Substitutions in a minibinder against a metallo-beta-lactamase domain protein

The binder covers a largely hydrophobic stretch of beta strands and neighboring loops on its target, a metallo-beta-lactamase domain-containing protein from a Candidatus Rokubacteria bacterium. All structures and outcomes here are computed, and none has been checked by experiment.

Target sequence: MTVQGLYALQNGFMGAQRSLLFYGDYSEARTQIPITCYLVRTSDAVILFDTGVAPRAVPGLLRNDPFARFTDADLLVHRLDTLDLQPANVDLVVISHLHYDHAGGAALFAESELVVQKDEYAYAQYPAQFFAPFYYRCRG

Starting binder, 68 residues: MRLVLIDLEDEDGSGYKDPEKAERILEKLAEEFGIKNPTADDLRILAFALNFLRQKFGVDVDVEQVKQ

Structure prediction before any mutation:
């Protein structure tokens, strides 16, 4: 197996609290961050790392987050199309974190294997009360 | 869709085992391909991806393989 390319697919922007992004920053101030997925083409497979925000969640994101930016060009389907790919062409969807801005688009990839770390999957079933609003709910 | 649960080694799954390569990839994405406003979260995802590829497929991503 050989790597043929790595691509960044930006799925819009959202707000995030600085203390969650930077070691030693205790500020409650918020800043704008990109929502980014990474696609890797290999000789044997197309692999997608993260899936961004669900298309159906975008209107709520735009209403509730003053830092949010999202246009039709940011839709993950459209980003894939720029690489001549459809969701069905993605063999592996690998989720780094089960938050809605990482795993939200997972349903687009019905033909893929969904890869999640064991500890992350277990925590997402019963997250601490404070973190529960951020986690994508997976019941299997 | 089929769910697959994995366990990356803590040594390799730290996300910081290869931070220099992830940083170089991120710099190339920003400087040459116009990817806007990358953050530490991008670094964590890239480091995770590089570690996953190495552990599960035995492959490394060269900075030259980063594409528009």
């Amino acid at each position: 197996m050989t790597v043929q390319g790595l691509y960044a697919l930006q799925n819009g922007f959202m707000g995030a609290q600085r203390s969650l992004l930077f070691y030693g920053d205790y500020s409650e101030a918020r800043t704008q961050i990109p929502i980014t997925c990474y696609l890797v083409r290999t000789s044997d497979a197309v692999i997608l790392f993260d899936t961004g925000v669900a298309p159906r969640a975008v209107p709520g994101l735009l209403r509730n987050d003053p830092f949010a930016r999202f246009t039709d060009a940011d839709l993950l389907v459209h980003r894939l199309d720029t690489l001549d790919l459809q969701p069905a062409n993605v063999d592996l969807v690998v989720i780094s974190h089960l938050h809605y801005d990482h795993a939200g688009g997972a349903a687009l990839f019905a033909e893929s294997e969904l890869v999640v770390q064991k500890d992350e999957y277990a925590y997402a079933q019963y997250p601490a009360q404070f973190f529960a609003p951020f986690y994508y709910r997976c019941r299997g | 869709m089929r769910l697959v649960l994995i366990d990356l080694e803590d040594e390799d799954g730290s996300g910081y085992k290869d931070p220099e390569k992830a940083e170089r990839i991120l710099e190339k994405l920003a400087e040459e391909f116009g990817i806007k406003n990358p953050t530490a979260d991008d670094l964590r995802i890239l480091a995770f991806a590089l570690n996953f590829l190495r552990q599960k497929f035995g492959v490394d991503v060269d900075v030259e393989q980063v594409k528009q």

The binder's opening strand pairs with the target's backbone from Leu114 to Lys118. Its second helix lies across target Tyr38, Phe49 and Val94, and its tail runs beside the target's N-terminus. Each candidate carries substitutions in the binder and is compared with the parent sequence, the best design up to that point.

The first candidate combines Ile35 to Leu, Leu53 to Ala and Gln68 to Ala, and it ranks far lower, with no reliable binding pose. Binder Ile35 and Gln68 only graze the target, whereas Leu53 rests against target Val40 and Phe49. Shortening it to alanine probably leaves a hydrophobic gap, although the three changes are not tested separately.

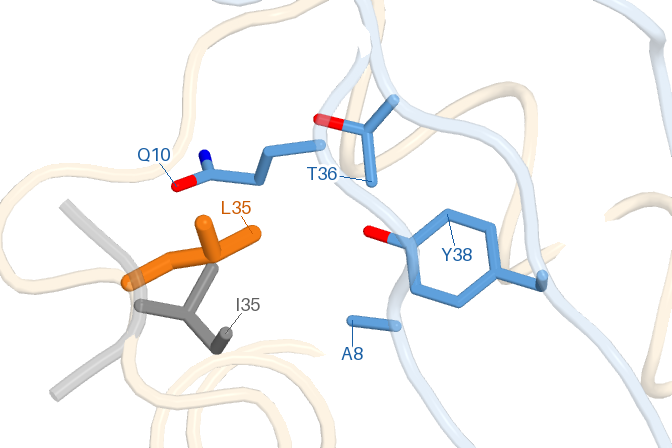
Ile35 to Leu, overlaid on the parent's pose near target Ala8, Gln10, Thr36 and Tyr38, with the old side chain gray, the new one orange and target residues blue. The close-ups each come from a single predicted structure, whose polar contacts are dashed; the text follows the consensus of the predictions, so the two can differ.

Leu3 to Ile, Lys36 to Glu and Phe57 to Met together leave the ranking about level. Ile3 keeps target Leu114 and Tyr121 but trades Val116 for Gly140, and Glu36 reaches target Phe13. Met57 retains the phenylalanine's contacts with target Met1, Ile47 and Leu92, suggesting that a long, flexible side chain can stand in for the ring. The parent sequence stays.

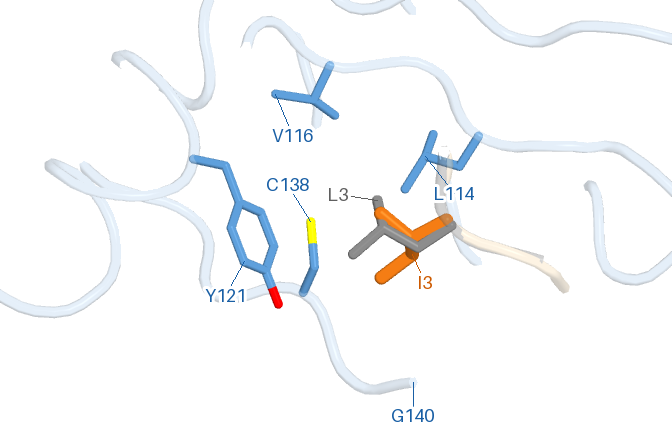
Leu3 to Ile beside target Leu114, Val116, Tyr121 and Gly140.

Val4 to Ile, Phe33 to Gln and Lys36 to Glu give a predicted gain. Ile4 preserves the strand pairing and the packing on target Glu113 and Val115. Where Phe33 has no lasting contact, Gln33 hydrogen bonds to the backbone of target Leu6 and Ala8 and leans on Tyr7. Glu36 touches target Phe13 and forms a backbone hydrogen bond with Gln10. An amide suits exposed backbone, making Gln33 a plausible contributor, but the credit belongs to the set. All three enter the parent sequence.

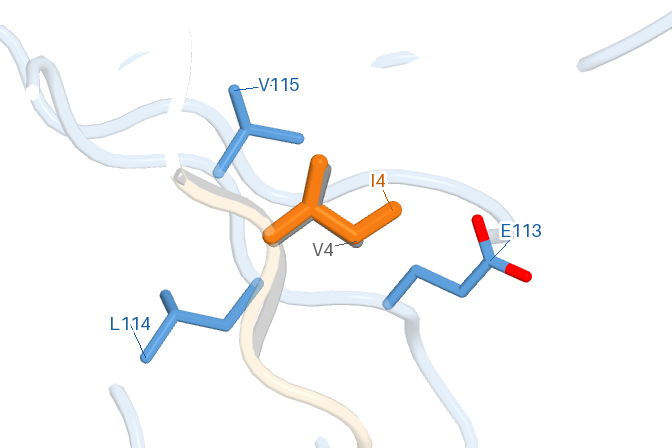
Val4 to Ile against target Glu113, Leu114 and Val115.

With Ile25 to Leu and Lys67 to Pro, the next candidate ranks higher. Leu25 settles against target Leu6, which the isoleucine hardly reaches. Pro67 gives up the lysine's hydrogen bond to the backbone of target Gln4 and packs on Tyr7, while binder Leu46 also gains contact with target Leu6. Better hydrophobic cover of this strand may explain the gain, along with proline's stiffening of the tail. Both substitutions are carried forward.

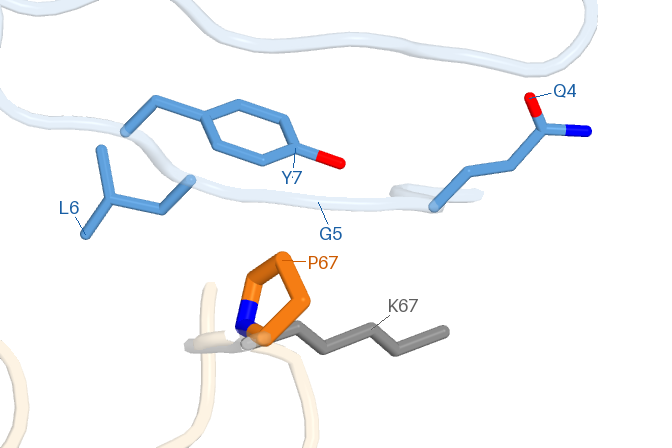
Lys67 to Pro alongside target Gln4, Gly5, Leu6 and Tyr7.

Pairing Ile35 to Leu with Ile45 to Thr makes little difference. Leu35 shifts from target Gln10 to Ala8 and Thr36, and the smaller Thr45 keeps target Tyr38 but loses His102. The parent is unchanged. Since leucine is tolerated at binder position 35 here, Leu53 to Ala becomes a stronger suspect in the first candidate.

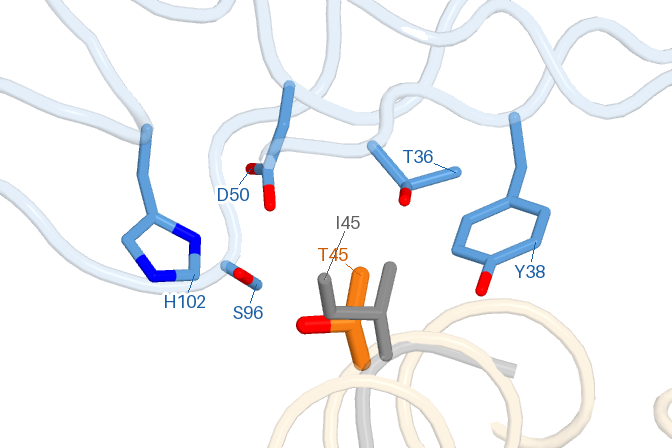
Ile45 to Thr near target Thr36, Tyr38 and His102.

Glu27 to Arg with Ile35 to Leu ranks alongside the parent and is not kept. Neither residue at binder position 27 makes steady contact with the target, which may be why reversing the charge goes unnoticed. Leu35 holds target Gln10 and adds Ala8, without evident benefit.

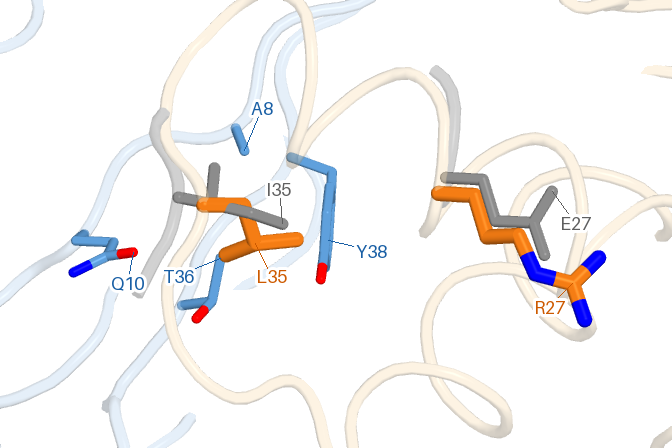
Ile35 to Leu and Glu27 to Arg, with target Ala8, Gln10, Thr36 and Tyr38.

Leu5 to Arg and Leu25 to Ile produce a large predicted loss. Leu5 packs on target Val116 and Tyr121, but arginine finds no stable partner, and Ile25 lets go of target Leu6. The neighbors suffer too: binder Leu3 loses target Tyr121, and binder Ile6 loses its backbone hydrogen bond with target Lys118. Earlier parents manage with Ile25, so a charge disrupting the strand's hydrophobic face is the likelier cause.

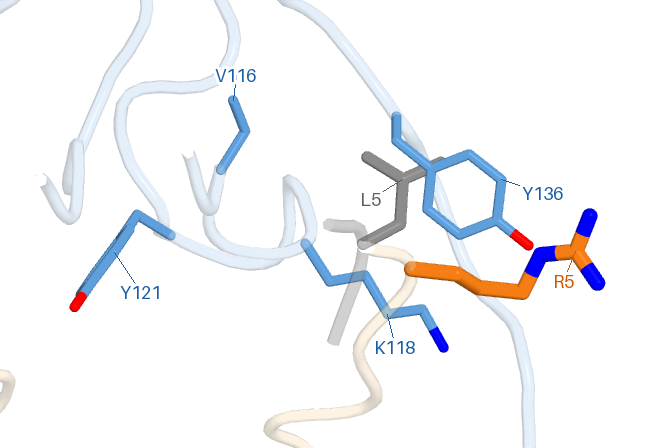
Leu5 to Arg among target Val116, Lys118, Tyr121 and Tyr136.

A candidate with Glu27 to Arg, Phe57 to Leu and Val66 to Ile falls well below the parent. Arg27 remains clear of the target, and Ile66 keeps the valine's contact with target Leu6. Leu57, however, touches only target Met1, losing Ile47 and Leu92. Methionine reaches all of these in an earlier candidate, so the position seems to need reach more than aromaticity.

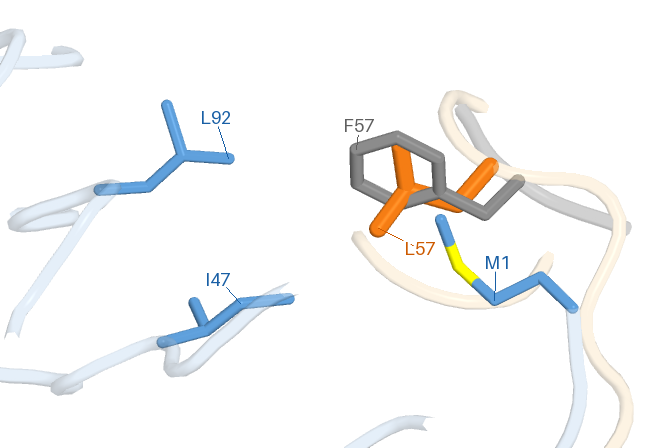
Phe57 to Leu facing target Met1, Ile47 and Leu92.

Leu8 to Val, Glu36 to Met and Leu46 to Gln rank far lower, and the binder has no dependable placement. Leu8 merely brushes the target. In the parent, though, Glu36 forms a salt bridge with target Arg69, and Leu46 packs on target Leu6 and Tyr38. Methionine cannot make that bridge, and glutamine brings a polar group into a hydrophobic contact. The starting design docks without Glu36, which points tentatively to position 46.

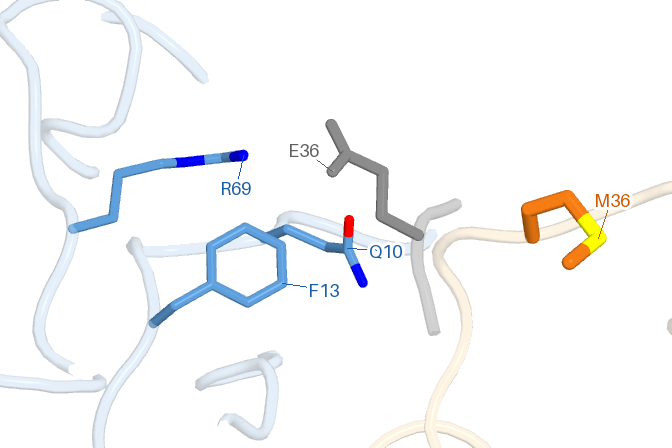
Glu36 to Met, overlaid on the parent's pose near target Gln10, Phe13 and Arg69.

A steep predicted loss follows Thr39 to Phe and Asp42 to Thr. The bulky Phe39 keeps target Ile33 but leaves Phe22 for Gln32 and Pro34. Asp42 hydrogen bonds to target Thr36 and Tyr38, whereas Thr42 packs on Thr36 and has only a backbone hydrogen bond with Tyr38. Crowding in the loop, weaker polar anchoring of the helix, or both could be responsible.

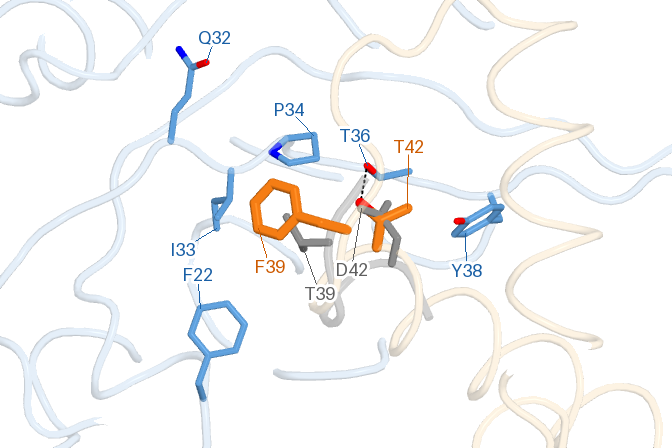
Thr39 to Phe and Asp42 to Thr, with target Phe22, Ile33, Pro34, Thr36 and Tyr38.

Ile45 to Thr and Val66 to Ile bring no real change, so the parent stands. Thr45 again gives up target His102 while holding Tyr38, and Ile66 stays on target Leu6. With Arg27 and Ile66 now each tolerated in other company, Phe57 to Leu best explains the loss when the three appear together.

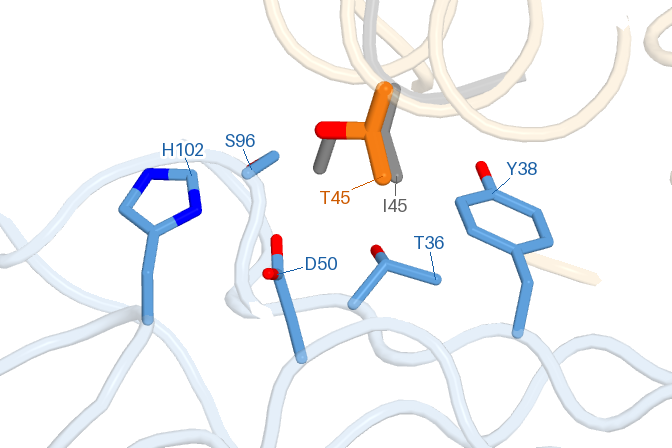
Ile45 to Thr beside target Tyr38, Asp50, Ser96 and His102.

The combination of Ile35 to Ala, Asp41 to Ser and Val66 to Ile also holds level and is set aside. Ala35 only skims target Ala8 and Gln10, Ser41 is as marginal to target His102 as the aspartate, and Ile66 still meets target Leu6. Binder positions 35 and 41 appear to carry little of the interface.

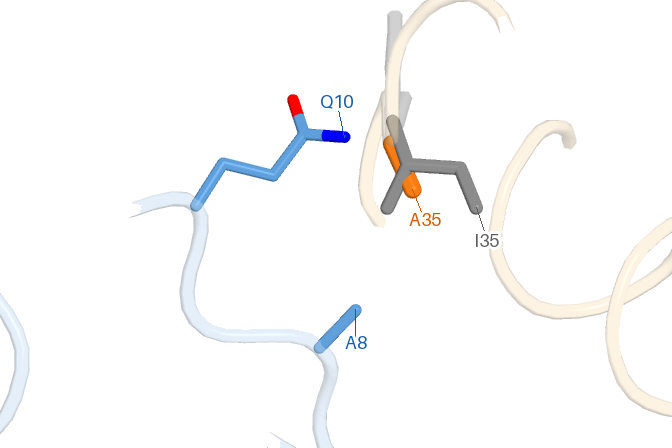
Ile35 to Ala near target Ala8 and Gln10.

Ile4 to Phe, Pro38 to Glu and Phe48 to Trp rank lower. Phe4 maintains the strand pairing but loses target Val115, and Glu38 makes no steady contact where proline has only a faint one. Trp48 keeps target Val94, Ile95 and Ser96 and adds a hydrogen bond to Gln117, yet parts from Phe49. The larger rings may fit less snugly, though no single substitution can be blamed.

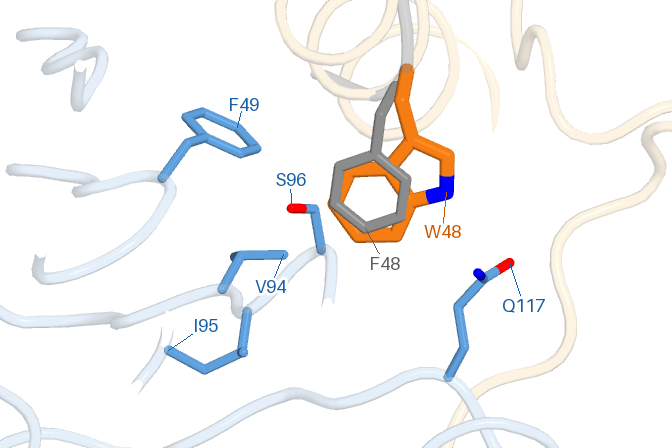
Phe48 to Trp among target Phe49, Val94, Ile95, Ser96 and Gln117.

Leu3 to Lys with Asp41 to Glu yields neither a predicted gain nor a loss. Lys3 surrenders target Leu114, Val116 and Gly140 but both packs on and hydrogen bonds to Tyr121. The longer Glu41 forms a hydrogen bond with target His102. These polar contacts may offset the lost packing, and the parent is retained.

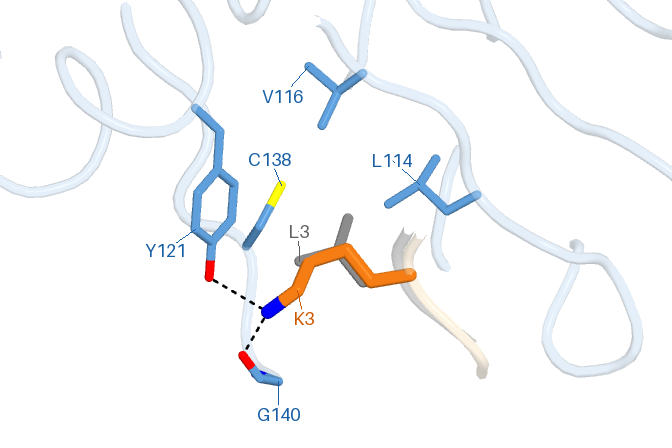
Leu3 to Lys near target Leu114, Val116, Tyr121 and Gly140.

Glu11 to Lys, Leu25 to Glu and Ala49 to Gln drop the ranking sharply, leaving no credible pose. In the parent these positions touch target Gln117, Leu6 and Phe49, respectively. Glu25 would put a charge against a leucine, and Gln49 would need room where only a methyl group sits. Either could disrupt the interface, and the effect of Lys11 is unresolved.

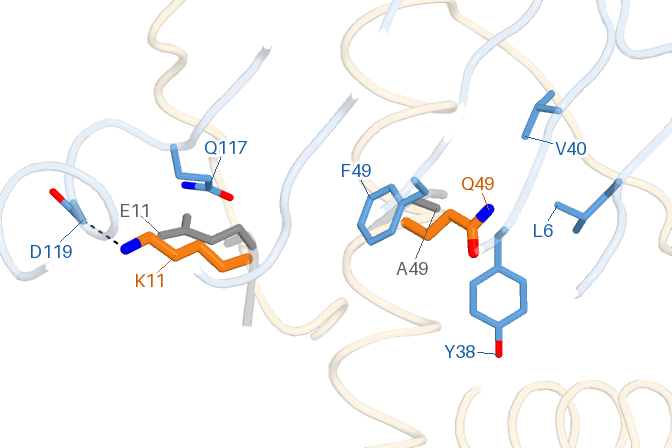
Ala49 to Gln and Glu11 to Lys, overlaid on the parent's pose, with target Val40, Phe49, Gln117 and Asp119.

For Met1 to Leu, Asp41 to Asn and Leu53 to Lys, the predicted loss is large and the placement uncertain. Binder Met1 normally packs on target Phe109, Ala110 and Leu114, and leucine is a fairly mild replacement. Position 41 has already accepted serine and glutamate. Lys53, which would bring a charge against target Val40 and Phe49, is the most probable cause.

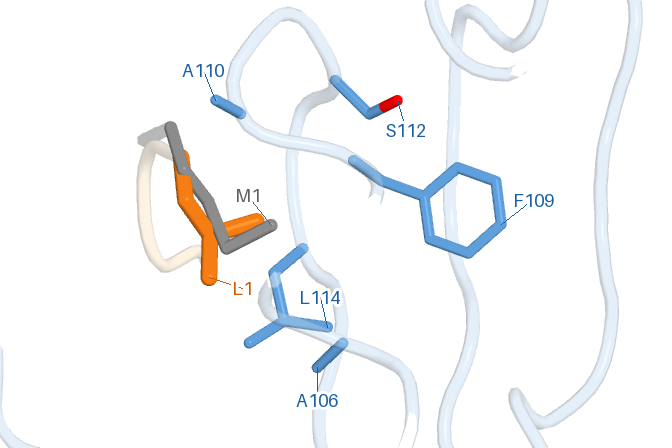
Met1 to Leu, overlaid on the parent's pose near target Phe109, Ala110 and Leu114.

Leu5 to Val, Ala49 to Arg and Val66 to Arg rank far below the parent, again without a trustworthy pose. Valine may be too short to span target Val116 and Tyr121, while the arginines would place bulk and charge against target Phe49 and Leu6. All three alter hydrophobic contacts, so their effects cannot be separated.

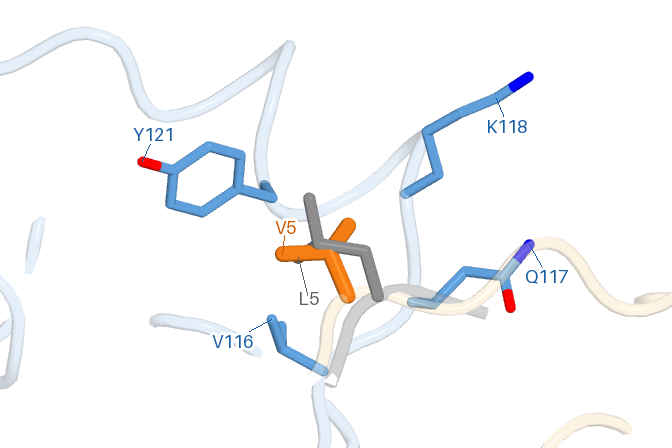
Leu5 to Val, overlaid on the parent's pose beside target Val116, Lys118 and Tyr121.

The best design overall is the fourth candidate, which ranks higher than the start and has a confidently predicted interface. It carries Val4 to Ile, Ile25 to Leu, Phe33 to Gln, Lys36 to Glu and Lys67 to Pro.

Final binder: MRLILIDLEDEDGSGYKDPEKAERLLEKLAEEQGIENPTADDLRILAFALNFLRQKFGVDVDVEQVPQ

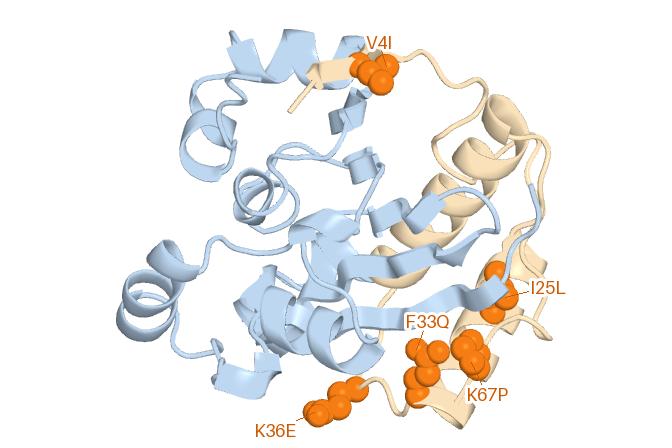
The final complex, with the target pale blue, the binder pale orange and side chains that differ from the start as orange spheres.

The predictions favor a binder that pairs a strand with target Leu114 to Lys118, with an aliphatic residue at binder position 4 and leucine at 5. Over the hydrophobic patch around target Phe49, they favor binder Phe48, a small Ala49, Phe52 and Leu53, with phenylalanine or methionine at 57 to reach target Ile47 and Leu92. Target Leu6 and Tyr7 suit nonpolar cover from binder Leu25, Leu46, valine or isoleucine at 66, and Pro67. Polar groups fit where they have partners: binder Gln33 at exposed target backbone, Glu36 at target Arg69, and Asp42 at target Thr36 and Tyr38.

Binder positions 3, 27, 35, 41 and 45 tolerate some change without a predicted gain. Because substitutions come in groups, the warnings are inferences: avoid charged or polar side chains at binder positions 5, 25, 46, 49, 53 and 66, shorter ones at 5, 53 and 57, and bulkier rings at 4, 39 and 48.